Interviewer: The target is a DUF370 domain-containing protein from Natranaerobius, possibly just one domain of it: MFVHIGDNIVLPIKEIVGIFDISVLEDKATRDFLKISEEEGFVKNNKYDNRERSFVLTGQNIYFSPITSVTLKKRIEKIYNQQDGDLFEQEEEDEIDNT

The starting binder is a nanobody, numbered sequentially: QVQLVESGGGLVQAGGSLRLSCAASGSTFSNLIMGWYRQAPGKQRDFLAVIFLPTMPLYADSVKGRFTISRDNAKNTAYLQMNSLKVEDTAVYYCAAGDFESSGSSYWGQGTQVTVSS

Here is the predicted structure of the unmutated complex.
Amino acid sequence: MFVHIGDNIVLPIKEIVGIFDISVLEDKATRDFLKISEEEGFVKNNKYDNRERSFVLTGQNIYFSPITSVTLKKRIEKIYNQQDGDLFEQEEEDEIDNT
Amino acid sequence: QVQLVESGGGLVQAGGSLRLSCAASGSTFSNLIMGWYRQAPGKQRDFLAVIFLPTMPLYADSVKGRFTISRDNAKNTAYLQMNSLKVEDTAVYYCAAGDFESSGSSYWGQGTQVTVSS
């Protein structure tokens, strides 16, 4: 199962450790974590010049996303619910990527 | 609210080692980004190391090879192993955390003194 996180980046859901709102960058430890992660080559996509709304952490990789953490979590939830086969399909979240 | 308590500071001879501990409470520890910082008298607080995933410790260049950050999620504790200590490592050492469930909040311990004698 896979989730689209913007800019044609698709991630295996099983590899996602966390999805974080960009506002967590207001704390110093998170800022230093992302700064050093970028310097060490763990950030795998380009920054969005203040358009980023979240970042996604996998095993040893970090991806910035223009999609909010709430919306990404809802996408994942919908994907699991569609696999259960009884839920109404709600596809309106797919057009967030005005990139 | 996240509460952080440092321990393990003290007096050590140059060339020696210390292990600092930071016990965290008040949030799910696995959601915390844990960091270590230090401040010498009259200087700005310096970044040392930060960890979120136990497999991905990250360091300031000034301490690579001498300091090791780690975490034990079962004990809600982060560690800083400091080896080959120098007099210039003398400082108050602070634990810090970023909690993803408490958006934008930085949490700090009260600090532990490390004094390296020649």

What does the site look like?

Designer: Target helices supply A29, T30, F33 and I36, strands supply V17, F20, F55 and L57, and a loop adds F42. Charged D27, D32 and E40 accompany this largely hydrophobic surface. All structures and outcomes here are model predictions, and experiments could show different effects. We compare each trial with the reference, the best design so far.

Interviewer: The first trial changes L to Y at position 58, in the binder's CDR2. The leucine rests against target F33, I36, S37 and F42. What happens?

Designer: Predicted binding is sharply reduced, and the variant has no reliable placement. A phenol ring may be too bulky there.

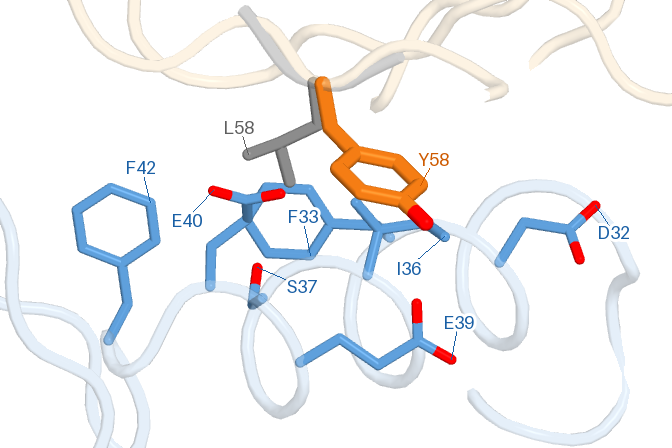
L to Y at position 58 is overlaid on the reference pose near target F33, I36 and F42, with the old side chain gray, the new orange and target residues blue. Here and below, any dashes link polar atoms that lie close in one sampled model; a bond that most other predictions lack is treated as absent in the text.

Interviewer: What about G to I at position 98, in CDR3? The glycine only grazes target D27, A29 and T30.

Designer: It outperforms in silico and becomes the reference. Isoleucine settles against target A29 and T30, probably filling space that glycine leaves empty. Binder I33 gives up those contacts, while binder S106 gains a hydrogen bond to target D27.

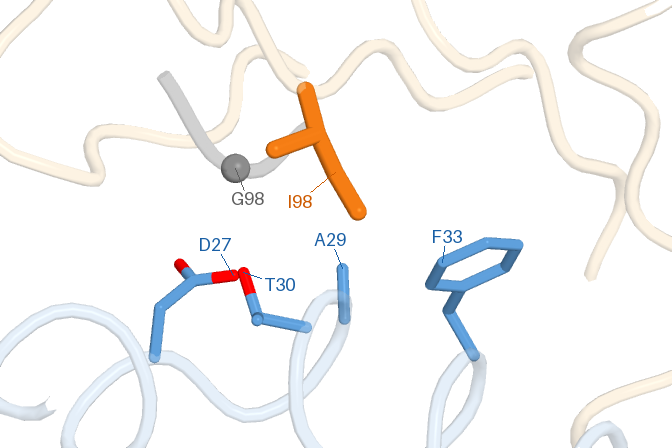
G to I at position 98 is shown with target D27, A29, T30 and F33.

Interviewer: Next come F to W at position 52, L to G at 53, P to E at 54 and S to L at 105. F52 touches target V17 and L57, L53 meets target G59, P54 has no lasting partner, and S105 brushes target D27.

Designer: Predicted binding is essentially unchanged, so the reference stays. W52 spreads across target F33, L57, Q60, N61 and I62, while the other new residues hold no contact. Gains and losses may cancel.

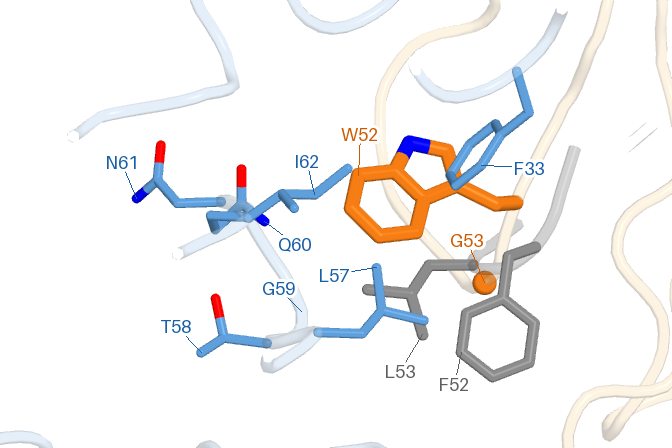
F to W at position 52 and L to G at 53 appear with target F33, L57 and I62.

Interviewer: Consider I to M at position 33, F to Y at 52, F to W at 100 and S to Y at 106. I33, in CDR1, touches target F20 and F33, and F52 meets target V17 and L57. F100 contacts target F20, and S106 hydrogen-bonds to target D27.

Designer: The variant is predicted to bind far more weakly, with an uncertain pose. Crowding is plausible, but no single mutation can be blamed.

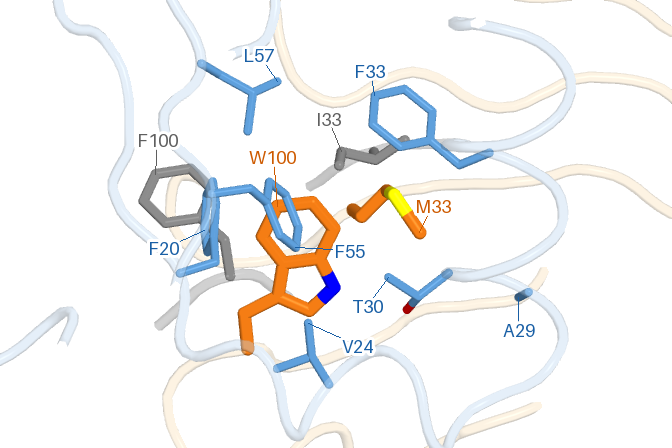
F to W at position 100 and I to M at 33 are drawn with target F20, F33 and F55.

Interviewer: How about L to R at position 58, Y to F at 59, I to S at 98 and S to M at 105? L58 lies against target I36, S37, E40 and F42, and I98 against target A29 and T30. Y59 skims target I36, and S105 skims target D27.

Designer: This underperforms badly in silico and finds no dependable pose. Replacing two hydrophobic contacts with polar side chains could be responsible.

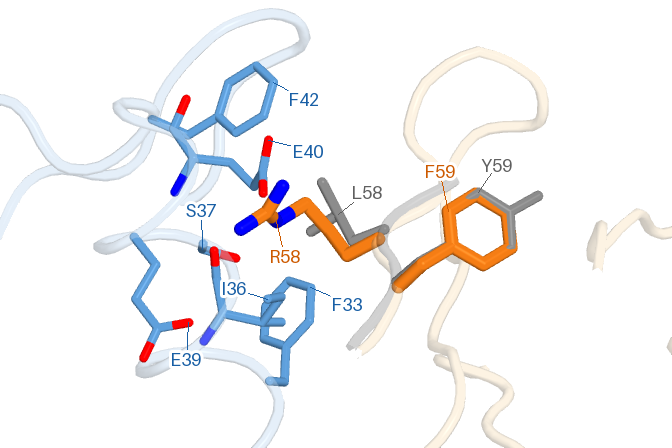
L to R at position 58 and Y to F at 59 are overlaid on the reference pose near target I36, E40 and F42.

Interviewer: Suppose we change I to L at position 33, F to A at 52 and L to I at 58. The old residues cover target F20 and F33, V17 and L57, and the patch around I36, respectively.

Designer: Predicted binding is greatly reduced, and placement is doubtful. Alanine removes a ring and the other mutations move a branch point, so either lost surface or altered shape might matter.

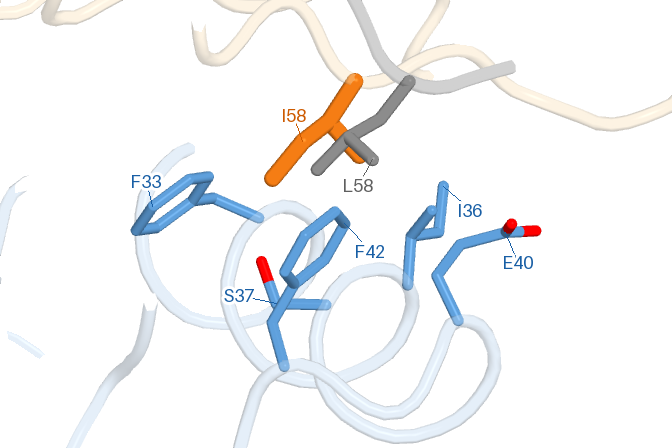
L to I at position 58 is shown among target F33, I36, S37, E40 and F42.

Interviewer: And L to S at position 58 alone, where leucine meets target I36, S37, E40 and F42?

Designer: It is predicted to bind much more weakly, without a trustworthy pose. Since both tyrosine and serine do poorly, the spot seems to need leucine's size and hydrophobicity.

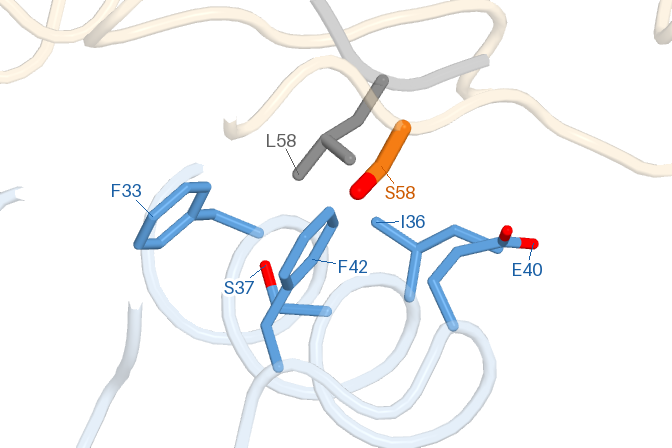
L to S at position 58 appears beside target I36, S37, E40 and F42.

Interviewer: Take S to Q at position 106. The serine bonds to target D27 through both backbone and side chain.

Designer: Predicted binding is heavily reduced, and the model cannot place the binder reliably. Glutamine can donate hydrogen bonds, but is probably too long to reproduce serine's geometry.

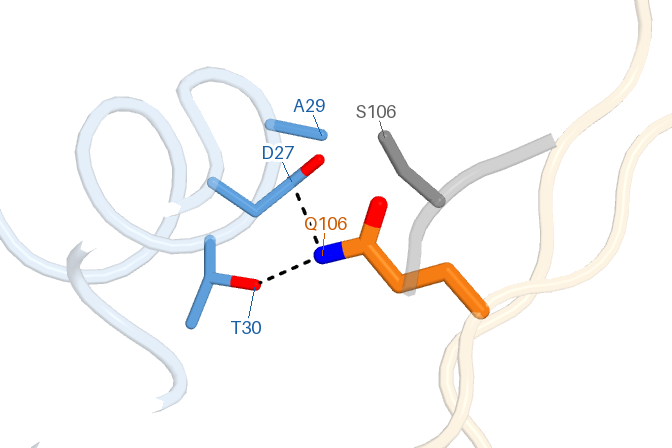
S to Q at position 106 is drawn with target D27, A29 and T30.

Interviewer: Now try F to W at position 52, L to F at 53, E to F at 101 and S to K at 105. F52 touches target V17 and L57, L53 meets target G59, E101 has no stable contact, and S105 grazes target D27.

Designer: Predicted binding is improved, and all four enter the reference. W52 covers target F33, F42, L57 and I62, and F53 reaches target V17, T58 and G59. F101 also meets target V17, while K105 only brushes target D27. Broader aromatic coverage likely helps, though the credit can't be divided.

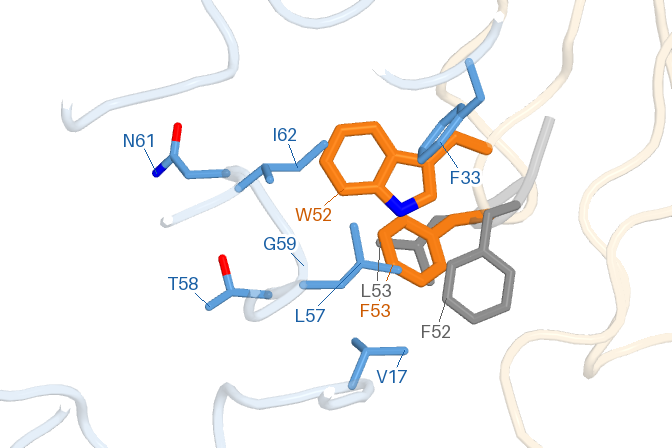
F to W at position 52 and L to F at 53 are shown with target V17, F33, L57 and I62.

Interviewer: What of K to R at position 105, with lysine just skimming target D27?

Designer: It performs about equally in silico, so lysine stays. Arginine keeps the charge and the same marginal contact, suggesting little depends on the difference.

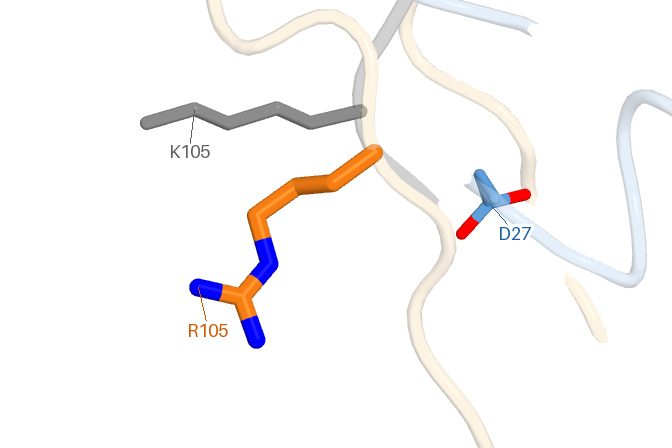
K to R at position 105 appears near target D27.

Interviewer: Then there's F to M at position 100, F to L at 101 and G to V at 104. F100 now sits among target F20, T30, F33 and F55, F101 touches target V17, and G104 grazes target V24.

Designer: The combination underperforms in silico. M100 reaches just target V17 and F20, and neither L101 nor V104 holds a contact. Losing two rings probably thins the hydrophobic packing.

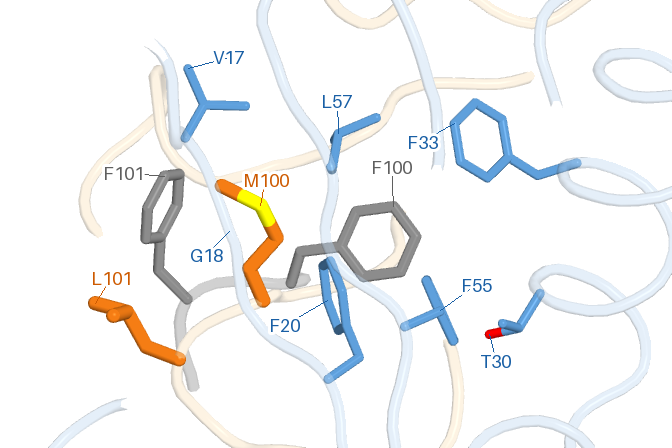
F to M at position 100 and F to L at 101 are drawn with target V17, F20, F33 and F55.

Interviewer: How does F to Q at position 53 fare? That ring contacts target V17, T58 and G59.

Designer: Predicted binding is about the same, and we keep the reference. Glutamine only brushes target V17 and G59, so the ring's contacts appear dispensable.

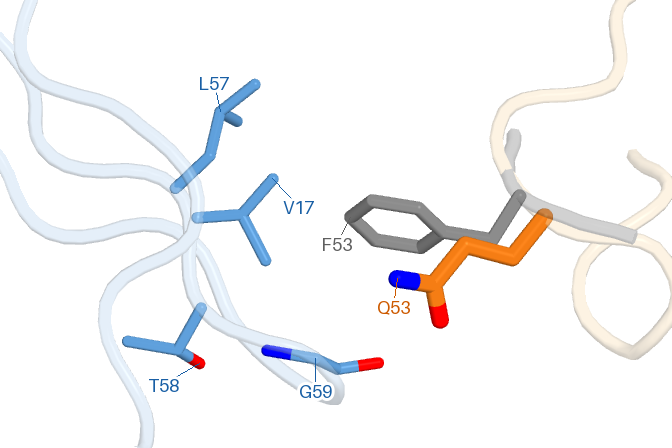
F to Q at position 53 is shown with target V17, T58 and G59.

Interviewer: And F to Q at position 100, among target F20, T30, F33 and F55?

Designer: Here predicted binding is drastically reduced. Of those partners, glutamine retains only target F20. A polar amide is presumably a poor substitute within an aromatic cluster.

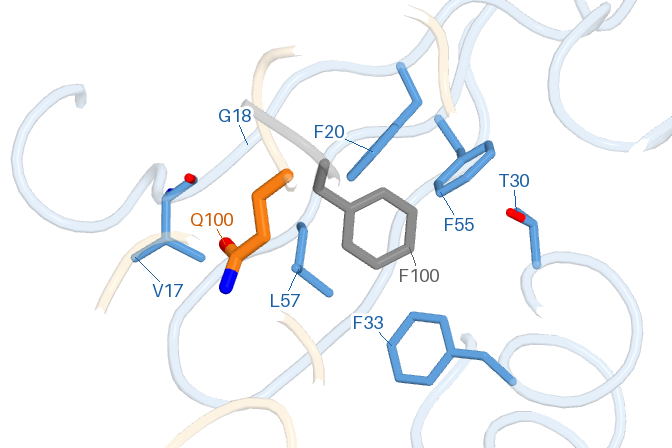
F to Q at position 100 appears with target F20, T30, F33 and F55.

Interviewer: Another trial combines I to Y at position 33, I to V at 98, F to K at 100 and S to D at 103. I33 touches target F33, I98 meets target A29 and F33, F100 occupies that cluster, and S103 has no regular partner.

Designer: It is predicted to bind more weakly. Y33 reaches target V17, F20 and L57, but V98 keeps only target F33, K100 keeps only target F20, and D103 merely grazes target V24. A charge among aromatic rings may cost more than the tyrosine adds.

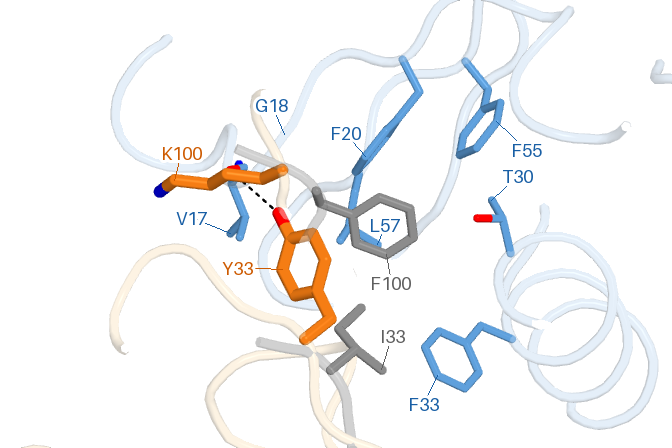
F to K at position 100 and I to Y at 33 are drawn with target V17, F20, F33 and L57.

Interviewer: What about I to L at position 33, V to T at 50, S to Q at 103 and S to T at 106? I33 and V50 both contact target F33, S103 is free, and S106 bonds to target D27.

Designer: Predicted binding is reduced. L33 still meets target F33, T50 hardly does, and Q103 skims target V24. T106 touches target A29 and keeps a bond to target D27 but loses the backbone one. That loss or the added polarity at 50 could contribute.

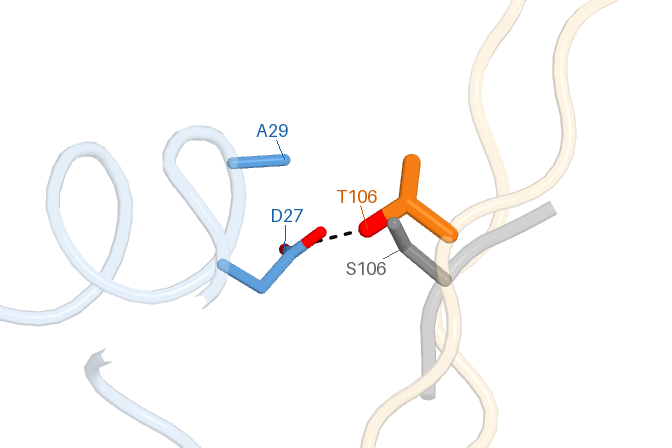
S to T at position 106 is shown beside target D27 and A29.

Interviewer: Consider W to V at position 52, where tryptophan spans target F33, F42, L57 and I62.

Designer: It underperforms in silico. Valine touches only target F33 and seems too small to bridge helix and strands.

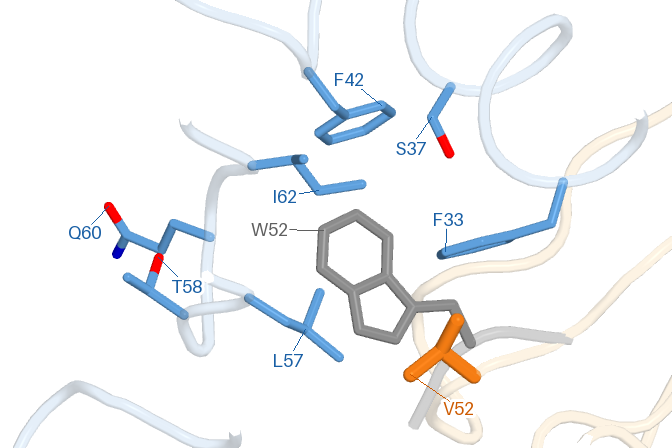
W to V at position 52 appears with target F33, F42, L57 and I62.

Interviewer: And F to I at position 100, again amid target F20, T30, F33 and F55?

Designer: The variant is predicted to bind more weakly. Isoleucine keeps only target F20, and binder F101 loses target V17. Hydrophobicity alone appears insufficient without the ring's shape and reach.

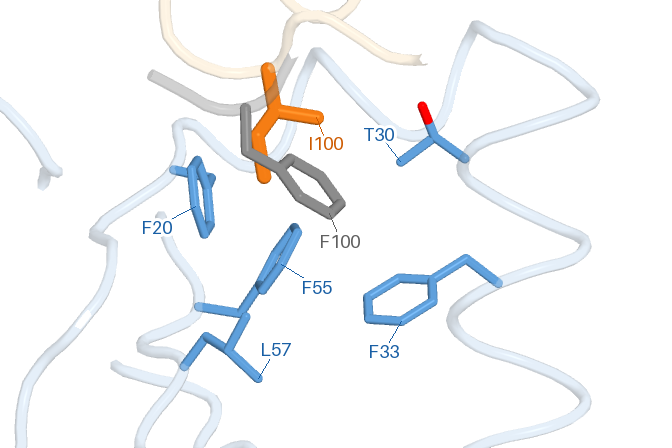
F to I at position 100 is drawn with target F20, T30, F33 and F55.

Interviewer: Take I to V at position 33, P to E at 54 and M to L at 56. I33 touches target F33, P54 has no lasting contact, and M56 meets target F42.

Designer: Predicted binding is improved, and all three join the reference. V33 and L56 keep the same partners, and E54 has none, so direct contacts don't explain it. Elsewhere, W52 gains a hydrogen bond to target S37, and framework Y37 and R45 engage target K28, perhaps reflecting a subtle reseating.

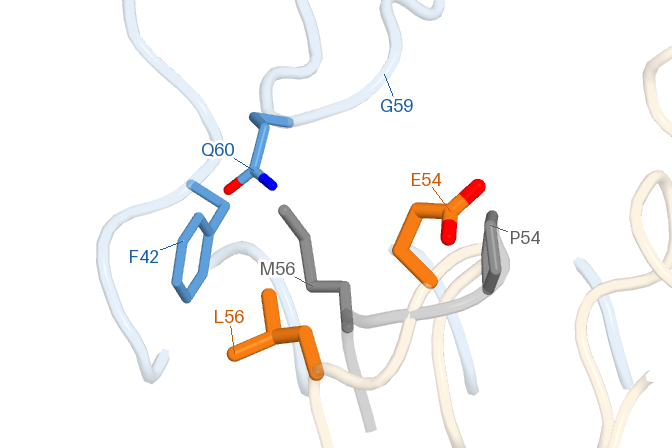
M to L at position 56 and P to E at 54 are shown with target F42, G59 and Q60.

Interviewer: Which design is best overall?

Designer: That one. It has a confidently modelled interface and is predicted to bind far more tightly than the start: QVQLVESGGGLVQAGGSLRLSCAASGSTFSNLVMGWYRQAPGKQRDFLAVIWFETLPLYADSVKGRFTISRDNAKNTAYLQMNSLKVEDTAVYYCAAIDFFSSGKSYWGQGTQVTVSS

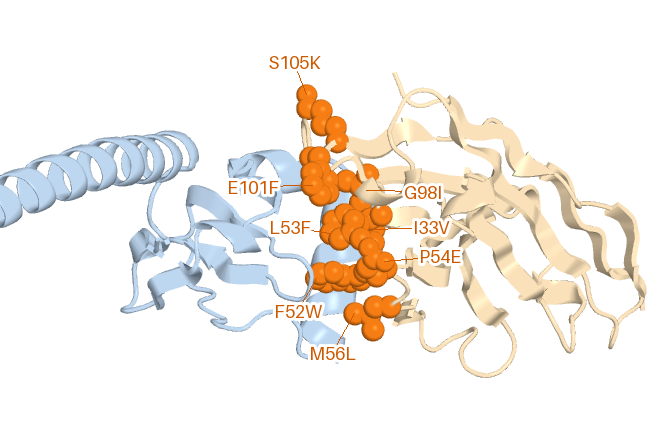
The whole final complex has the target pale blue, the binder pale orange and the side chains that differ from the start as orange spheres.

Interviewer: So what does this target want?

Designer: The predictions favor hydrophobic side chains fitted around target F33. On the binder, that means phenylalanine at 100 for the aromatic cluster, a large ring at 52, leucine at 58 against target I36, and isoleucine at 98 over target A29 and T30. Valines at 33 and 50 complete that packing.

The favored design also keeps serine at 106 for target D27, Y37 bonded to target D32, and K64 in a salt bridge with target E40, though those two framework positions are untested. Position 53 accepts glutamine, and 105 takes lysine or arginine. The predictions argue against losing the ring at 100, shrinking 52, putting tyrosine or serine at 58, and lengthening 106.